The binder explored here covers a surface of the plasmid stabilization system protein ParE from Methylophilus rhizosphaerae that takes in a patch of beta sheet and a helix near the C-terminus. It is an antibody Fv, with heavy and light chains each numbered sequentially. All structures and binding effects below are computed predictions, with no laboratory measurement behind them.

The target sequence: MQVIFTQGAIDDLSDLKQSLKPELWKTTKKELEDKLKFIEKNPLAQPVPLELQDINSDFRQGLTRYCRIIYEVVEDNIYIYLICNQARDLNAVFFRRMSQHKI

The starting binder: VH: QVQLVESGGGSVQPGRSLRLSCEASGFTFSEYGMHWVRQPPGKGLEWVSSIDDDGSSTAYADSVKGRFTISRDNARNSLYLQMNSLRLEDTAFYYCAKNQFVSPKKGQKEYYWGQGTLVTVSS VL: QSVLTQPPSASGTPGQRVTISCSGSSSNFRTYFIYWYQQLPGTAPKLLIYRNKKRPSGVPDRFSGSRSGTSASLAISGLRSEDEADYYCAAVDPTSSADTVFGTGTKVTVL

This is the structural model for those sequences.
């Protein structure tokens, strides 16, 4: 399986880098990289986010200390849709992110 | 029930302009990205332009860049396409389309196209 | 620019299974989400399949989508006369802001 970043997730990483102090970004980047490695090897082991459990969602989350990664397994690919601070309202952020996708 | 109703089509000569409108109802228009897709008579579909939910980001097909402008008015639930410097190859049905989004409750989203409005560019 | 190639036509008798292919560049195609639309004569397109194989509410399960590395496929099982229409694949590249691409279209005839 291959990990594929959506444009939204790439932008999220850039936003995190710009918003965090350098030392916190270094730690956050390492934790995200390690979590993404785990997801790549064990894509179905991660739970559905608590906020999305009431909707029959195919989306899964990986957690780090400060972030969450929202992804989906689509055939042979693992699509990373959203990387956000855990304090963000996931329903609002995810709904808006998903409503911005092209046809 | 979601509805998208296009208007503003007609016959014009090359080099002229038209403005298309799409009136939306049955959903919270300001929460969704919108699109224009066209179809020449008897031919296939071609994406033309997209606009995000608040109008801050737009995209255009190479064939229309610099000539067409997409815009929206969220207070009026309206989507627009300003088409300048029209060419023969712009002759098509123009469809307004609501963004593809999977419903949070069902993991899917209903996707809607309007009925289209015909633009004919001819000498 | 990018083109998604479909056969221009396909046909079957009622009850048969009809399969429509959609192919593109292998490097671009692998990351794309594939959508399928049905267009009945004189009407707007209707979404049948999104994100390669998912069906919207109200689309019967006799419509199914699949994808392999460089191609995608729409299958119509239990073919019915009301399935006579044009069918289009479309690709969305979630990794970029590149243009949405439609397939060349396939006319399905029910014999």
């Amino acid at each position: 399986m291959q990990v594929i970043f959506t444009q939204g997730a790439i932008d999220d990483l850039s936003d995190l880098k710009q918003s965090l102090k350098p030392e916190l970004w270094k730690t956050t980047k390492k934790e995200l990289e390690d979590k993404l490695k785990f997801i790549e090897k064990n894509p179905l082991a991660q739970p559905v986010p608590l906020e999305l459990q009431d909707i029959n969602s195919d989306f899964r989350q990986g957690l780090t200390r400060y972030c969450r990664i929202i992804y989906e397994v689509v055939e042979d690919n693992i699509y990373i849709y959203l990387i956000c601070n855990q304090a963000r309202d996931l329903n609002a952020v995810f709904f808006r992110r998903m409503s911005q996708h092209k046809i | 029930q979601v509805q998208l109703v296009e208007s503003g089509g007609g016959s014009v000569q090359p080099g002229r302009s038209l403005r298309l409108s799409c009136e939306a109802s049955g959903f919270t228009f300001s929460e969704y990205g919108m699109h224009w897709v066209r179809q020449p008579p008897g031919k296939g579909l071609e994406w033309v332009s997209s606009i995000d939910d608040d109008g801050s980001s737009t995209a255009y097909a190479d064939s229309v860049k610099g000539r067409f402008t997409i815009s929206r008015d969220n207070a009026r639930n309206s989507l627009y396409l300003q088409m300048n410097s029209l060419r023969l190859e712009d002759t098509a049905f123009y469809y307004c389309a609501k963004n593809q989004f999977v419903s949070p409750k069902k993991g899917q989203k209903e996707y809607y196209w309007g009925q289209g409005t015909l633009v004919t560019v001819s000498s | 620019q990018s083109v998604l190639t479909q056969p221009p036509s396909a046909s079957g008798t009622p009850g048969q299974r009809v399969t429509i292919s959609c192919s593109g560049s292998s490097s671009n195609f692998r990351t794309y989400f594939i959508y399928w639309y049905q267009q009945l004569p004189g009407t707007a397109p209707k979404l049948l399949i999104y994100r390669n194989k998912k069906r919207p509410s109200g689309v019967p399960d006799r419509f199914s989508g699949s994808r392999s590395g460089t191609s995608a496929s729409l299958a119509i099982s239990g073919l019915r006369s009301e399935d006579e229409a044009d069918y289009y694949c479309a690709a969305v590249d979630p990794t970029s802001s590149a243009d949405t691409v439609f397939g060349t279209g396939t006319k399905v005839t029910v014999l």

At the outset, the light chain sits over the target's sheet, around I4, Y79 and Y81, while the heavy chain holds the helix from F95 to Q100. Each candidate is compared with the parent sequence, the best design so far.

Q: After S to K at light position 97, does the binder bind more or less avidly?

A: More avidly, the prediction says, and this becomes the parent sequence. The serine only grazes target K102, whereas the longer lysine lies against target Q7. Light S96 also gains a backbone hydrogen bond to target K102, and heavy P104 meets target L52. The lysine's reach may help seat its loop.

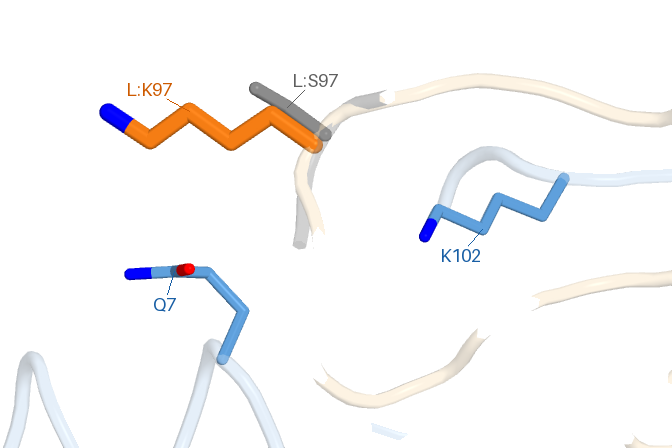
S to K at light position 97, with the old side chain gray, the new one orange, and target Q7 and K102 blue. Throughout, dashed lines are the polar contacts of just the one model drawn; the discussion ignores those that don't recur across predictions.

Q: Does P to L at heavy position 104 hurt binding?

A: No, predicted binding is essentially unchanged, and the parent stays. Proline rests on target L52, F94 and F95; leucine finds I55 and M98 instead. Heavy K106 picks up target D54 and I55, but light K54 loses its salt bridge to target D58. It looks like an even trade.

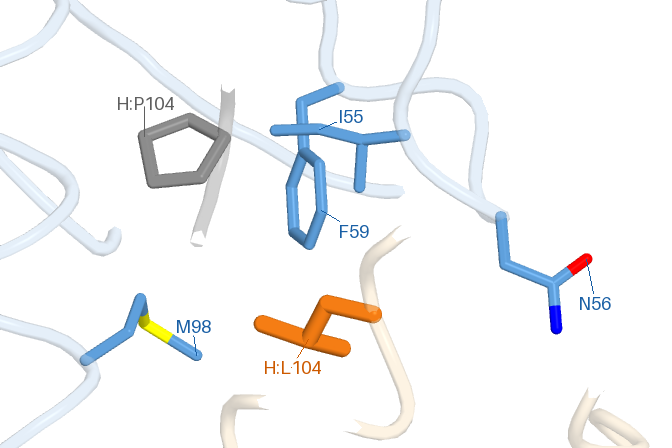
P to L at heavy position 104, with the old binder laid onto the new pose, near target I55, N56, F59 and M98.

Q: Do F to I at light position 33 and T to L at light position 95 strengthen or weaken the complex?

A: They are predicted to weaken it greatly. In the parent, the phenylalanine lies on target V74, Y79 and Y81, and the threonine skims target I4 through Q7. The candidate has no reliable placement on the target. Losing the ring could matter, but either mutation may be responsible.

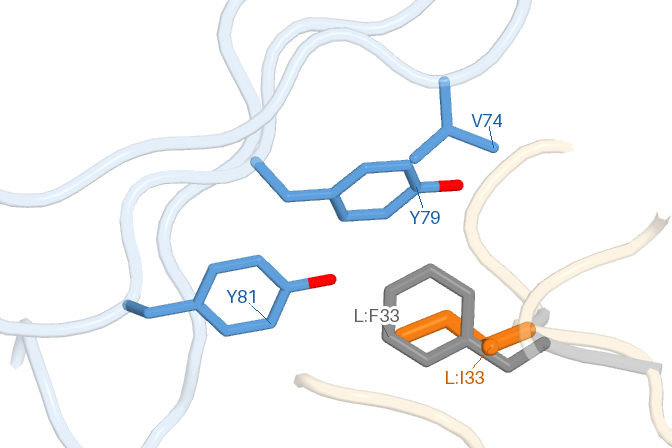
F to I at light position 33, beside target V74, Y79 and Y81.

Q: Tell me plainly: do K to M at heavy position 105 and K to Y at light position 54 help or harm binding?

A: They harm predicted binding badly. Heavy 105 moves from brushing target I55 to packing against N91. At light 54, salt bridges to target D58 and E72 become hydrogen bonds, with added packing on N56. Light R51 gains target F59, while light N52 loses E75. Neutral tyrosine probably suits the acidic patch less well, though the two mutations cannot be separated.

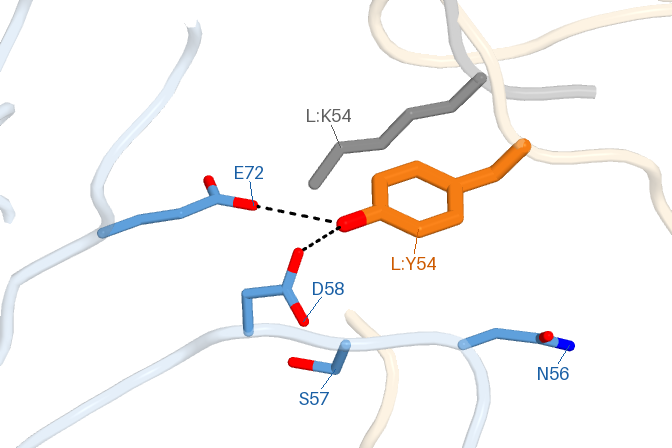
K to Y at light position 54, among target N56, S57, D58 and E72.

Q: Would one anticipate a drop in predicted binding from Y to H at light position 32?

A: Yes, weaker binding is predicted. Tyrosine has only a glancing contact with target Y79, and histidine makes no lasting one. Heavy P104 also leaves target L52. These small changes explain little; the tyrosine may support its own loop.

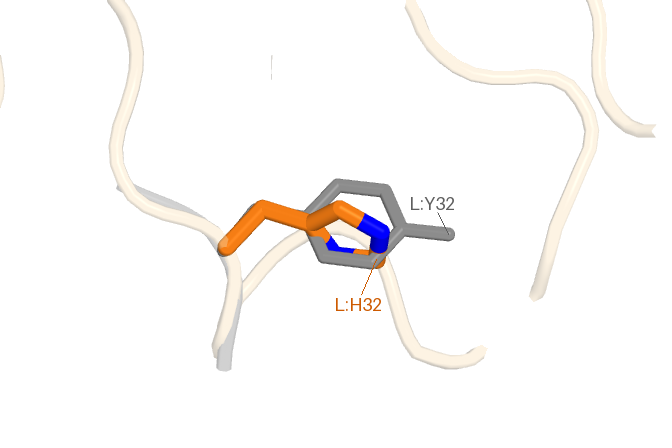
Y to H at light position 32, with no target residue close enough to draw.

Q: Might Y to W at light position 35 be expected to give poorer binding?

A: Yes, much poorer binding is expected. The tyrosine just reaches target I103, and with tryptophan the model finds no convincing complex. Perhaps the larger ring does not fit here.

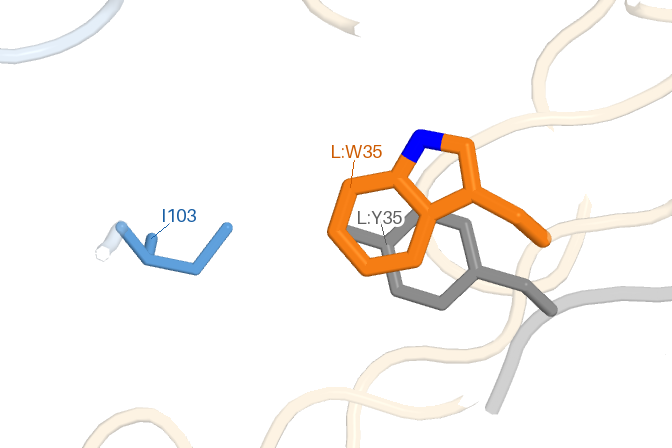
Y to W at light position 35, near target I103.

Q: After P to A at light position 94, is binding more or less avid?

A: Far less avid, according to the model. Proline packs against target Y79 while its backbone hydrogen-bonds to that of target Q7. The alanine candidate cannot be placed with confidence. A lone methyl group may offer too little to pack with.

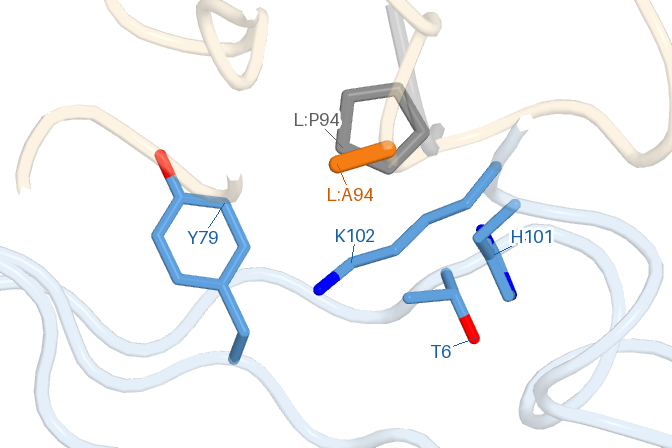
P to A at light position 94, near target T6, Y79, H101 and K102.

Q: Do P to I at heavy position 104 and P to V at light position 94 hurt binding?

A: No, computed binding is about the same, so the parent stays. Isoleucine gives up proline's packing and only brushes target I55. Valine keeps the backbone bond to target Q7 and the contact with Y79, adding T6 and H101. Heavy F101 and V102 gain packing, while heavy N99 and light R30 lose hydrogen bonds. This suggests that light 94 needs some nonpolar bulk more than proline's ring itself.

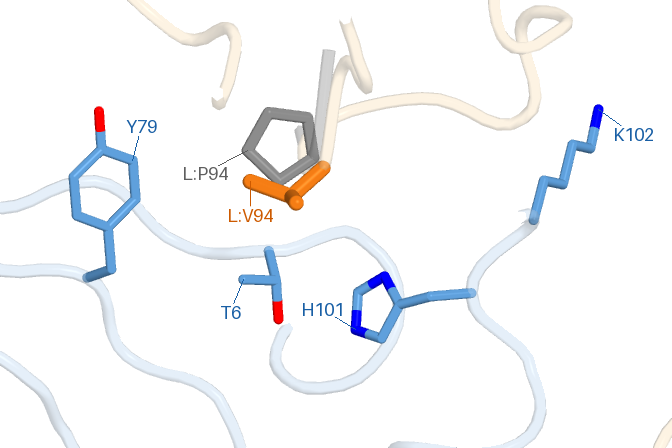
P to V at light position 94, near target T6, Y79, H101 and K102.

Q: Does F to A at light position 33 strengthen or weaken the complex?

A: It weakens the modelled complex severely, leaving no dependable binding pose. Alanine removes the ring that spans target V74, Y79 and Y81. As a lone mutation, it is direct evidence that this side chain matters, probably by covering that hydrophobic patch.

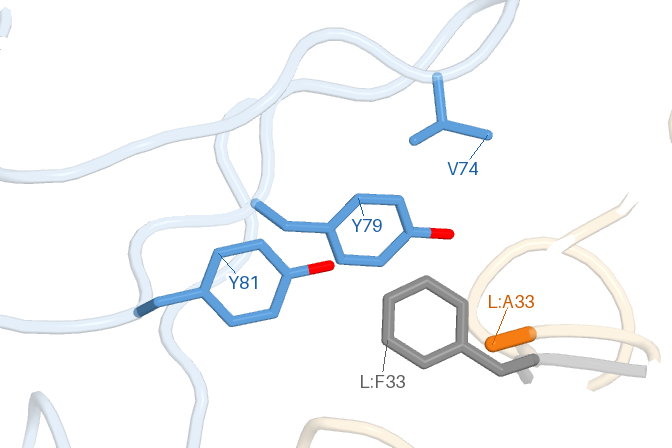
F to A at light position 33, beside target V74, Y79 and Y81.

Q: Plainly, does N to L at light position 52 help or harm binding?

A: Neither, really, as predicted, and it is not kept. Both side chains rest against target E75, although light F33 loses touch with target V74. The similarly sized leucine seems an adequate substitute.

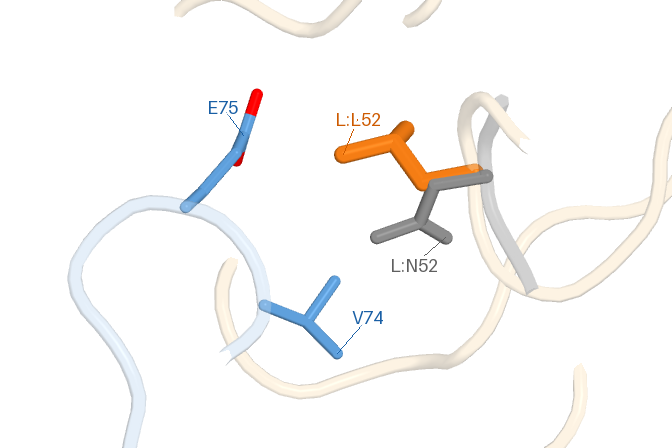
N to L at light position 52, next to target V74 and E75.

Q: Would one anticipate a loss of computed binding after T to M at light position 31?

A: Yes, the prediction is for weaker binding. Both residues pack against target I4 and make a backbone hydrogen bond to target Y79. The losses are remote: heavy Y32, N99 and P104 lose packing on target F95, S99 and L52, respectively. The longer side chain may nudge the whole binder.

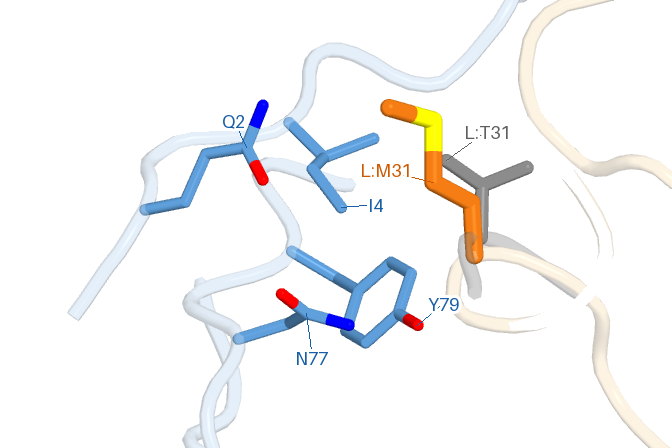
T to M at light position 31, among target Q2, I4, N77 and Y79.

Q: Might D to N at heavy position 52 be expected to bind more poorly?

A: No, it is expected to bind better, and it becomes the parent sequence. Aspartate hardly reaches target Q100, whereas asparagine settles against it. A neutral amide may sit more comfortably there, given that heavy D53 and D54 already carry negative charge.

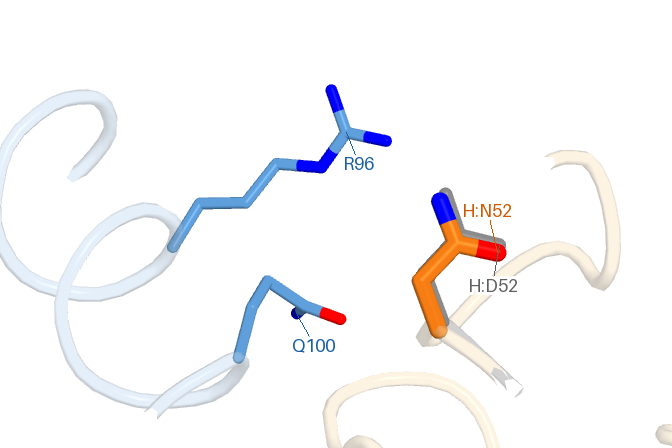
D to N at heavy position 52, near target R96 and Q100.

Q: After T to V at light position 31 and D to P at light position 99, is binding more or less avid?

A: More avid, the model suggests, and both join the parent sequence. Valine preserves the packing on target I4 and the backbone bond to Y79. Neither residue at light 99 holds a steady target contact. Target E75 gains a hydrogen bond from light N52 and a salt bridge from light R67, while heavy N99 loses its bond to target Q100. Valine may suit the greasy I4, or proline may stiffen its loop; neither can be credited alone.

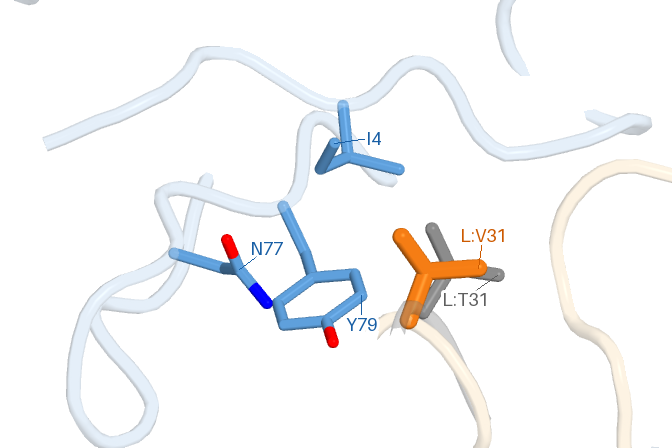
T to V at light position 31, beside target I4, N77 and Y79.

Q: Do N to S at heavy position 52 and F to W at light position 33 hurt binding?

A: Yes, they hurt predicted binding, and the parent stays. In this comparison the asparagine only grazes target R96 and Q100, and serine grazes just Q100. Tryptophan keeps target Y79 and Y81 but exchanges V74 for H101. Salt bridges from light R51 to target D58 and light R67 to target E75 disappear. The bigger ring may shift the light chain, though the serine could also contribute.

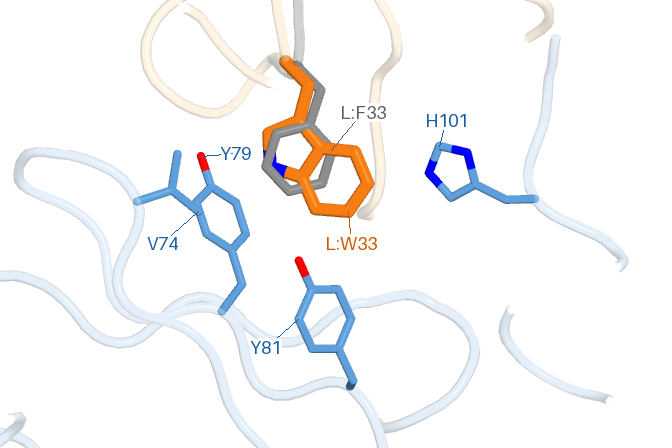
F to W at light position 33, near target V74, Y79, Y81 and H101.

Q: Does T to E at light position 95 strengthen or weaken the complex?

A: The prediction is that it weakens it sharply. Threonine lightly touches target I4 through Q7 and I10, and with glutamate no trustworthy pose emerges. Since the candidate with leucine here also fared badly, space may be tight, though that one carried a second mutation.

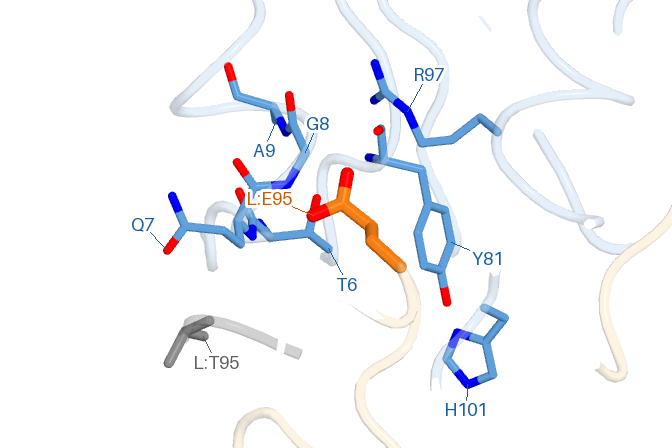
T to E at light position 95, with the variant laid onto the earlier design's pose, near target T6, Q7, Y81, R97 and H101.

The best design carries D to N at heavy position 52 and, in the light chain, T to V at 31, S to K at 97 and D to P at 99. It is predicted to bind far better than the start, with a confidently modelled interface.

Its sequence: VH: QVQLVESGGGSVQPGRSLRLSCEASGFTFSEYGMHWVRQPPGKGLEWVSSINDDGSSTAYADSVKGRFTISRDNARNSLYLQMNSLRLEDTAFYYCAKNQFVSPKKGQKEYYWGQGTLVTVSS VL: QSVLTQPPSASGTPGQRVTISCSGSSSNFRVYFIYWYQQLPGTAPKLLIYRNKKRPSGVPDRFSGSRSGTSASLAISGLRSEDEADYYCAAVDPTSKAPTVFGTGTKVTVL

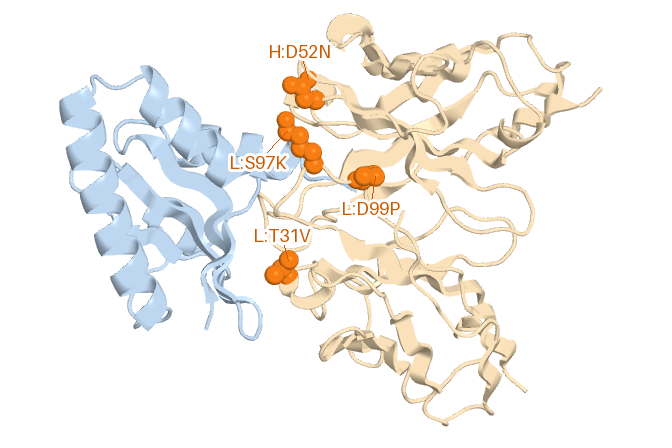
The final complex, with the target pale blue, the binder pale orange and the side chains that differ from the start as orange spheres.

On the target's sheet, the predictions favor phenylalanine at light 33 over V74, Y79 and Y81, a compact branched residue at light 31 against I4, and proline or perhaps valine at light 94 against Y79. They favor lysine at light 97 by target Q7, and positive charges at light 51, 54 and 67 facing target D58, E72 and E75. Along the helix, the best design uses asparagine at heavy 52 near target Q100, aspartates at heavy 53 and 54 against R96, and heavy Y32, F101 and V102 to cover F95 and M98 between them.

Heavy 104 and light 52 appear to tolerate nonpolar substitutes. The predictions disfavor alanine at light 33 or 94, methionine at light 31, and probably the loss of charge at light 54. They also favor keeping light Y32, Y35 and T95, which scarcely touch the target yet lose predicted binding under every replacement tried.